# A minibinder for the bacterial major exported protein

The surface this binder covers on the bacterial major exported protein is largely hydrophobic. A helix offers phenylalanine and leucine side chains, neighbouring strands add tyrosine and leucine, and loops with charged residues line the edge.

The target: MPVYVKYGKIVGNVTETNHKDWVEVSSFQWGVGRGIGSPVGKSANREASAPSVSEIVVSKEMDKSSFAWLQEALTGKGVECTIHFCSTDGKNLRMYAEYKLTNCMVSGYSLSSGGDRPTESLSINFTKIEYAFKEYGQDNSVTDSPRVSYDLATAAAA

The starting binder, a helical chain of 66 residues: DEEDERLKEALQDPERLAMFKRFLRLFIRVFGDEEDEEEMEELENMSKDELLRVYRRLRREYLRRN

Computed backbone of the complex, before any changes:
Amino acid sequence: MPVYVKYGKIVGNVTETNHKDWVEVSSFQWGVGRGIGSPVGKSANREASAPSVSEIVVSKEMDKSSFAWLQEALTGKGVECTIHFCSTDGKNLRMYAEYKLTNCMVSGYSLSSGGDRPTESLSINFTKIEYAFKEYGQDNSVTDSPRVSYDLATAAAA
Amino acid sequence: DEEDERLKEALQDPERLAMFKRFLRLFIRVFGDEEDEEEMEELENMSKDELLRVYRRLRREYLRRN
Repeated sequence: MPVYVKYGKIVGNVTETNHKDWVEVSSFQWGVGRGIGSPVGKSANREASAPSVSEIVVSKEMDKSSFAWLQEALTGKGVECTIHFCSTDGKNLRMYAEYKLTNCMVSGYSLSSGGDRPTESLSINFTKIEYAFKEYGQDNSVTDSPRVSYDLATAAAA
Repeated sequence: DEEDERLKEALQDPERLAMFKRFLRLFIRVFGDEEDEEEMEELENMSKDELLRVYRRLRREYLRRN
């Protein structure tokens, strides 16, 4: 189940027809959380804090694209990032989830050398995240979920 | 030119400089030849300009392999 990343102008090594030159990652982590308090007593009302949206963290093996990723981590400016989750239906590779990130910067870059090849962990900061899900029917029909978006800049701009 | 100056400025941060050197060592260990391995032993004593020259050389040589 491959996960592909297109980050600005970085050229990766993916050869899959619809993702040529994208970067393949081996892990993806993102989350949203908030605190929910239950007041003591008989109230049905709960208190919730404002949402906390994490940066996206991906892992990949060191390869030729690593030069570009390091440069982004050291000197990069805002770019777009698209992340595709793909899976096979036994014959065809299909994208089933898309994340689009606006005004991205690589906020973290770390290397680990515990295996045959060094592994890189990349933290991606963004000001806006959009997410959509696709579901495929047996007749090749496609059902898109509503797009979900969250704009961190408008929350900061007040 | 402008990218080199930005990179050089970023390397004034000791943590970023340490990460840059670690990247070069690991890249050479995985992809380098004997000449690169010999150069790796000198990395701790290199100036930022020398480190950038190593970085650009490796990028040029290994991004366009075959």

Nothing here was measured: structures and outcomes alike are computed predictions. Each variant changes only the binder and is compared with the running best, which stays in place unless a variant beats it.

## Around the target's Phe67

In the Tyr55→Ser + Leu63→Trp variant, predicted recognition of the target is intact. Serine gives up tyrosine's backbone hydrogen bond and most of its contact with target Phe67, while tryptophan meets target Lys64 as leucine did. Binder Leu24 now reaches Phe67, perhaps compensating. The starting design remains the running best.

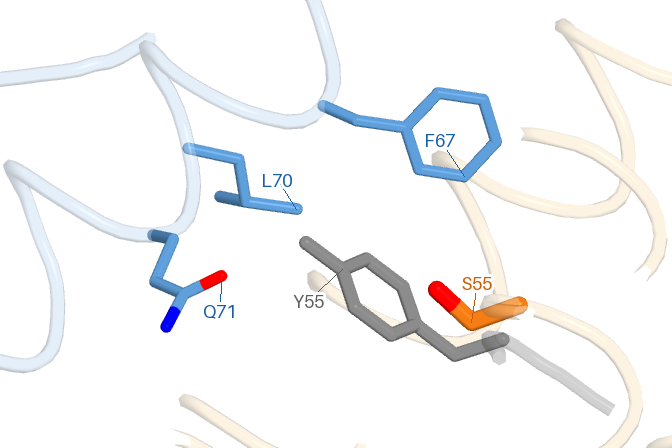
Tyr55→Ser beside target Phe67, Leu70 and Gln71, with the old side chain gray, the new one orange and the target's residues blue. These views use one predicted model apiece and draw its polar contacts as dashes; some don't hold up in repeat predictions, and the text doesn't count them.

It seems that the Phe20→His + Arg59→Ala variant binds less strongly in the model than the running best. Phe20 lay against target Leu70 and Leu74, and Arg59 touched Phe67 and hydrogen-bonded to Gln71. The variant cannot be placed reliably, so its contacts are unknown, though polar histidine may suit those leucines poorly.

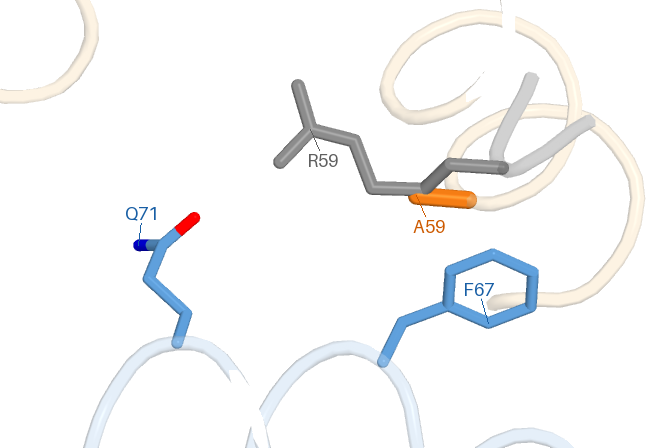
Arg59→Ala with target Phe67 and Gln71.

Predicted affinity for Arg59→Glu: greatly improved. Glutamate keeps the contact with target Phe67 but loses the hydrogen bond to Gln71, which binder Arg56 now supplies. Binder Leu7 also reaches Gln71, and Arg6 bonds to the backbone of target Thr75. Reversing the charge may help this arginine-rich helix settle against the target. This becomes the running best.

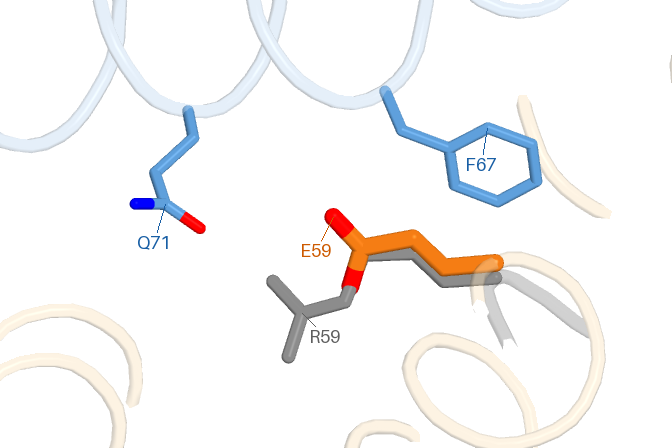
Arg59→Glu with target Phe67 and Gln71.

## The rim of the interface

In the Arg6→Gly + Leu7→Tyr variant, predicted recognition is far poorer. Glycine gives up arginine's hydrogen bond to target Thr75 and its contact with Lys77. Tyrosine bonds to Gln71 and keeps Leu74 but loses Thr75, and binder Arg56 lets go of Gln71. Glycine may also destabilize helix 1.

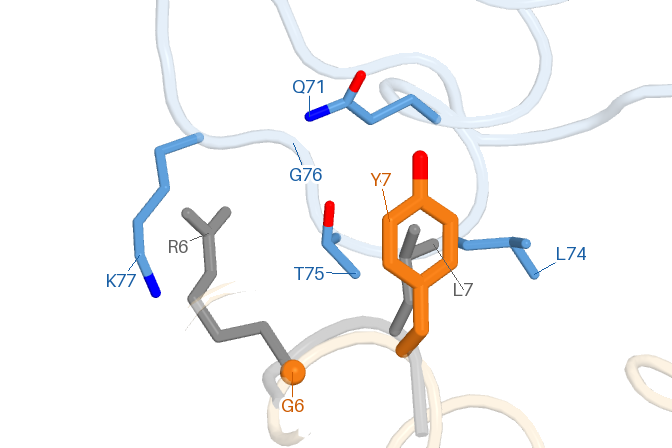
Arg6→Gly + Leu7→Tyr near target Gln71, Leu74, Thr75 and Lys77.

The Phe31→Ile + Glu59→Tyr variant is expected to bind much less strongly than the running best. Phe31 rested against target Met62 and Arg117, which the shorter isoleucine only grazes. Tyrosine still meets Phe67 but carries no charge, and helix 1 loosens at target Gln71 and Thr75. Either substitution could be responsible.

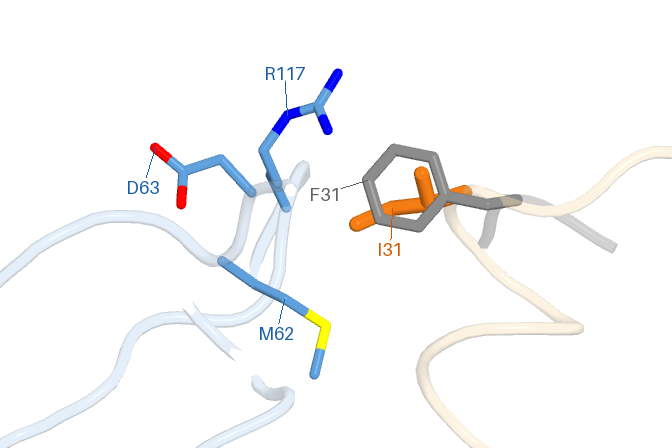
Phe31→Ile with target Met62, Asp63 and Arg117.

Predicted affinity for Ala10→His + Leu63→Glu: compromised. Histidine keeps alanine's contact with target Leu74, bonds to its backbone and reaches Thr75, while glutamate stays against target Lys64. However, binder Arg6 loses Thr75 altogether, so the larger residue may be displacing a neighbour.

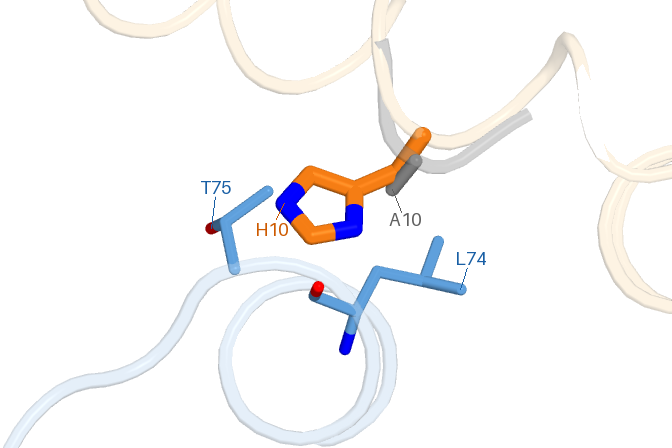
Ala10→His with target Leu74 and Thr75.

## Helix 2 and its neighbours

In the Phe23→Leu + Leu26→Trp variant, modelled recognition is poorer. Phe23 sits at the centre of the site, among target Met62, Ser66, Phe67, Leu70, Tyr109 and Leu111. Leucine retains only Leu70, Tyr109 and Leu111. Tryptophan adds target Pro118 to the Leu111 and Ser113 contacts of Leu26, apparently without making up the loss.

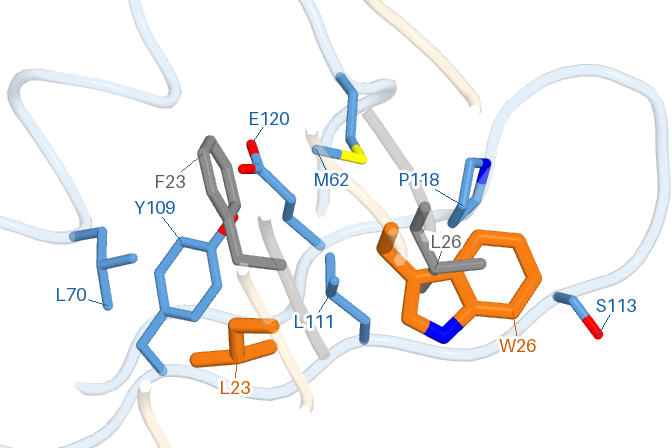
Phe23→Leu + Leu26→Trp among target Met62, Leu70, Tyr109, Leu111, Ser113 and Pro118.

It seems from the model that Val30→Ile binds less strongly than the running best. The extra carbon finds no partner beyond target Pro118, which valine already touched, and binder Leu26 slips off target Ser113. Isoleucine may nudge the helix without gaining anything in return.

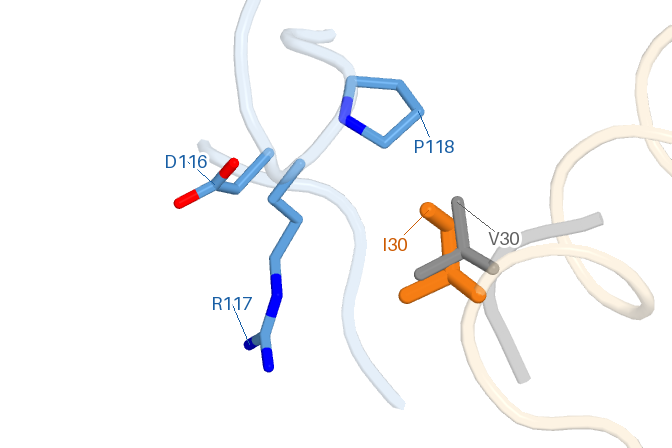
Val30→Ile with target Asp116, Arg117 and Pro118.

Expected affinity for Leu58→Gln + Glu59→Ala: compromised. Both positions still touch target Phe67, so the contacts do not explain the drop. A polar amide beside an aromatic ring, or the missing negative charge, could account for it.

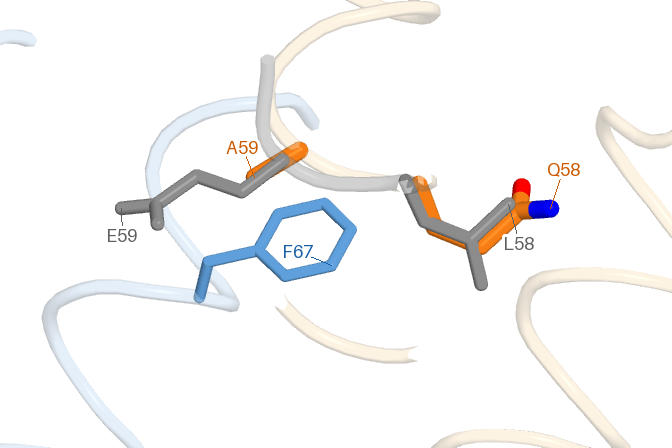
Leu58→Gln + Glu59→Ala beside target Phe67.

In the Leu26→Met + Glu59→Leu variant, predicted recognition is far poorer. Methionine keeps target Leu111 and Ser113 and adds Pro118, while leucine stays against Phe67. Binder Arg6 loses its hydrogen bond to target Thr75. Removing the acid at 59 is again a suspect, though it is not isolated here.

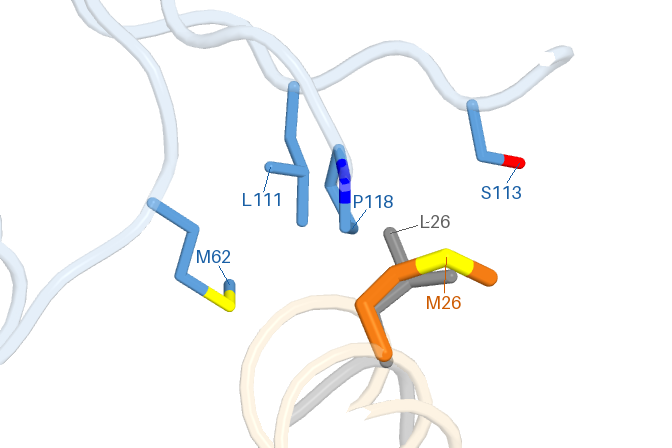
Leu26→Met with target Met62, Leu111, Ser113 and Pro118.

The Phe23→Ile variant is predicted to bind much less strongly than the running best. Like leucine, isoleucine keeps target Leu70, Tyr109 and Leu111 but misses Met62, Ser66 and Phe67. With no accompanying substitution, this suggests that hydrophobicity alone is insufficient, and that the pocket needs the reach of a broad, flat ring.

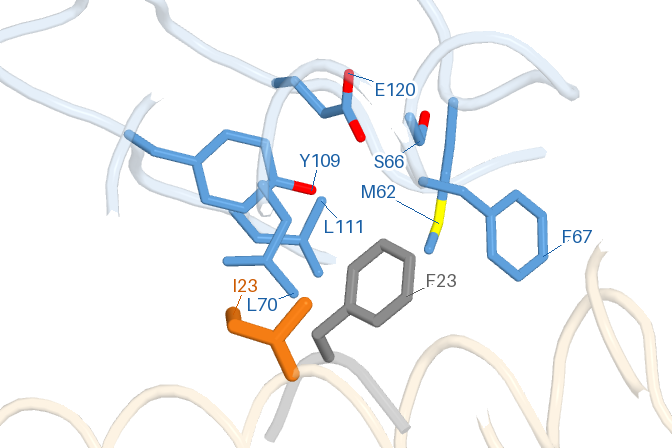
Phe23→Ile among target Met62, Ser66, Phe67, Leu70, Tyr109 and Leu111.

## Position 55 and the target's Pro118 loop

Predicted affinity for Glu3→Tyr + Tyr55→Met: compromised. Tyr3 touches target Gln71 without glutamate's hydrogen bond, and Met55 touches Phe67 without tyrosine's bond to its backbone. Binder Arg6 also loses its bond to target Thr75. These polar losses may add up.

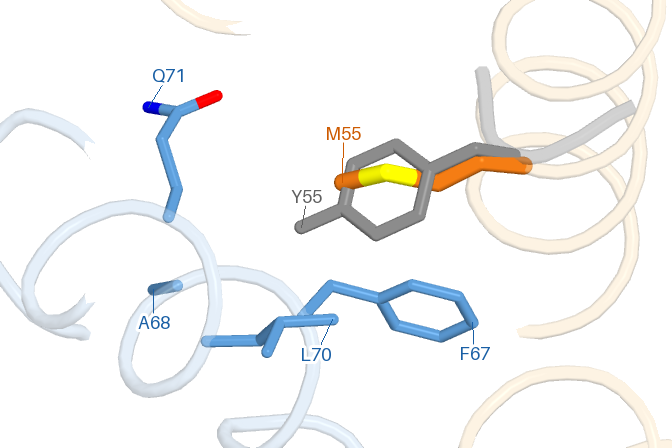
Tyr55→Met with target Phe67, Leu70 and Gln71.

In the Tyr55→Trp + Glu59→Met variant, computed recognition is poorer. Tryptophan spreads across target Phe67 and Gln71 but drops the backbone hydrogen bond, while methionine keeps Phe67. Binder Arg56 no longer bonds to Gln71, perhaps crowded by the larger ring or missing its acidic neighbour.

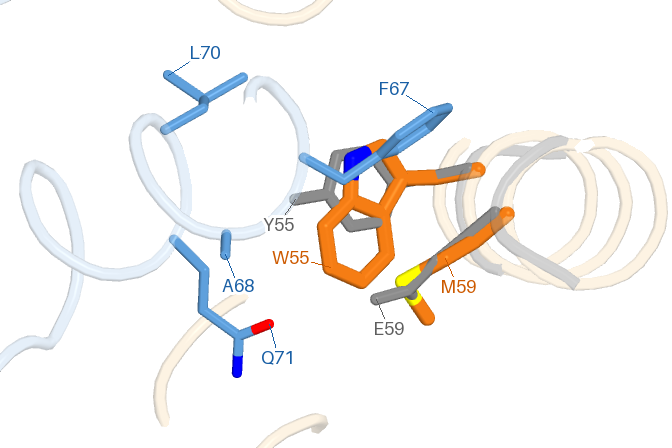
Tyr55→Trp + Glu59→Met near target Phe67, Leu70 and Gln71.

It seems that Arg22→Gln + Val30→Leu binds less strongly in the model than the running best. Leucine extends beyond target Pro118 to Met62 and Arg117. Glutamine, however, loses arginine's hydrogen bond to the backbone of target Leu111 and hardly reaches that residue, which may outweigh the added contact.

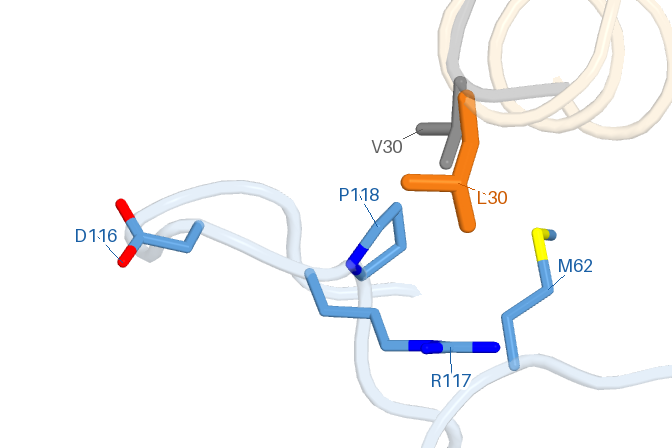
Val30→Leu with target Met62, Asp116, Arg117 and Pro118.

Expected affinity for Tyr55→Leu: compromised. Leucine still touches target Phe67, with neither a ring nor a hydrogen bond. Elsewhere, binder Arg16 gains a bond to target Leu74, while Arg6 loses its bond to Thr75 and Leu26 leaves Ser113. The cost may lie in this shifted fit, since serine was tolerated in a different background.

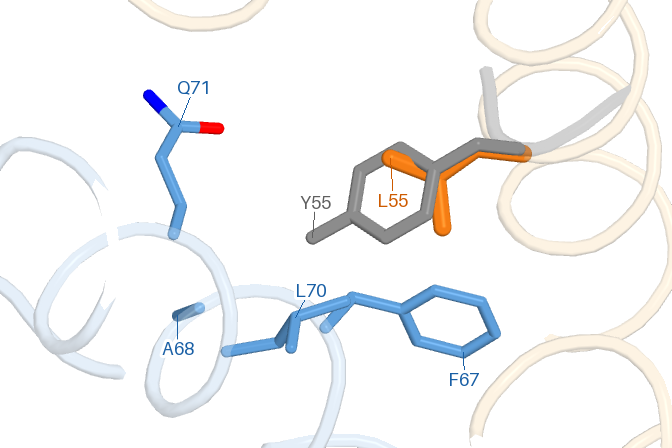
Tyr55→Leu with target Phe67, Leu70 and Gln71.

In the Met19→Leu + Tyr55→Phe variant, predicted recognition is better. Leu19 keeps methionine's contact with target Tyr109 and adds Leu70, plausibly tightening the hydrophobic centre. Phe55 holds a ring against Phe67 without the backbone hydrogen bond, so that bond appears dispensable. The credit cannot be divided, and both substitutions enter the running best.

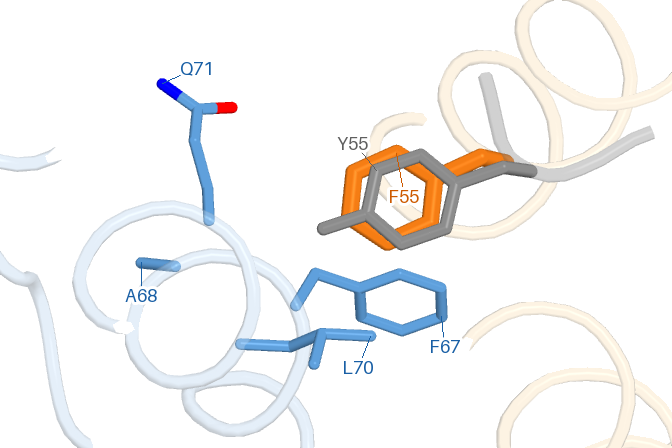
Tyr55→Phe with target Phe67, Leu70 and Gln71.

## Along the target's helix and loops

The Arg6→Gln + Ala10→Arg variant is expected to bind about as strongly as the running best. Glutamine keeps target Thr75 and removes a positive charge from beside Lys77. Arg10 adds a backbone hydrogen bond to alanine's contact with Leu74. Both look helpful, yet together they bring no clear gain and are not kept.

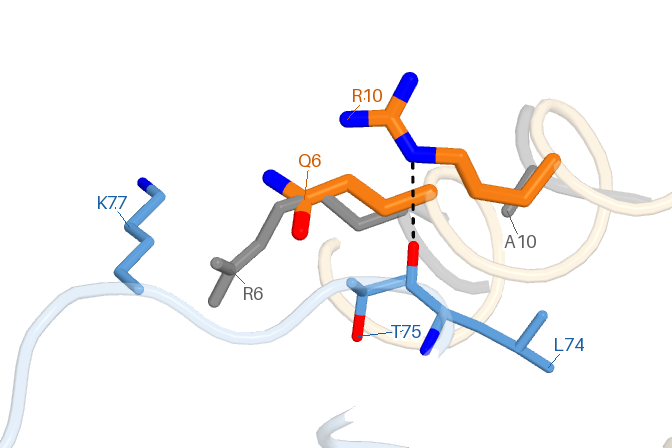
Arg6→Gln + Ala10→Arg with target Leu74, Thr75 and Lys77.

Predicted affinity for Glu59→Asp: essentially unaltered. The shorter acid still touches target Phe67, suggesting that charge matters more here than length. Glutamate stays in the running best.

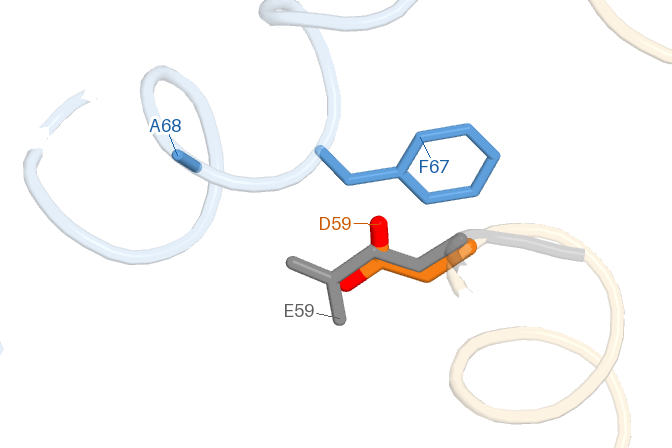
Glu59→Asp with target Phe67 and Ala68.

In the Leu7→Met + Val30→Trp variant, predicted recognition is better. Methionine preserves leucine's contacts with target Gln71, Leu74 and Thr75. Where valine met only Pro118, tryptophan lies along target Gly115, Asp116, Arg117 and Pro118. That wider coverage is a plausible source of the gain, though neither substitution is tested alone. Both are kept.

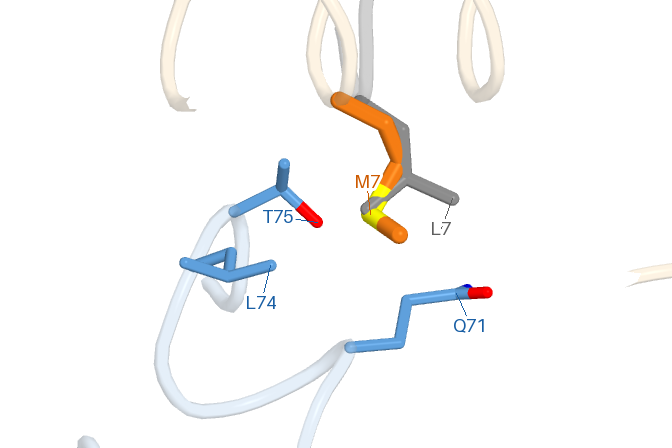
Leu7→Met with target Gln71, Leu74 and Thr75.

## What the target wants

The best design overall carries Leu7→Met + Met19→Leu + Val30→Trp + Tyr55→Phe + Arg59→Glu. It is predicted to bind far better than the start, with a confidently modelled interface.

Its sequence: DEEDERMKEALQDPERLALFKRFLRLFIRWFGDEEDEEEMEELENMSKDELLRVFRRLEREYLRRN

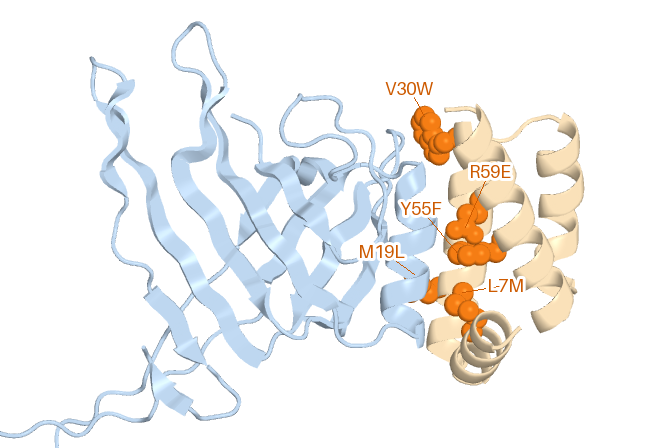
The final complex, with the target pale blue, the binder pale orange and the side chains that differ from the start as orange spheres.

The predictions favor a hydrophobic face on binder helix 2, centred on Phe23, with Leu19, Phe20, Leu26, Phe27 and Phe31 around it. Smaller aliphatic residues at 23 are best avoided. At 30, the favored design has tryptophan spanning the target's Gly115 to Pro118 loop, whereas variants with isoleucine or leucine fall behind.

On binder helix 4, they favor Phe55 and Leu58 against target Phe67, and an acid at 59. Replacing arginine with glutamate there is the clearest isolated gain, and every variant with an uncharged residue at 59 fares worse, though always alongside another substitution.

At the rim, they favor leucine or methionine at binder position 7, with Glu3 and Arg56 hydrogen-bonding to target Gln71. Extra hydrogen bonds from position 10 bring no evident benefit, and bulk that dislodges a neighbour's contacts is best avoided.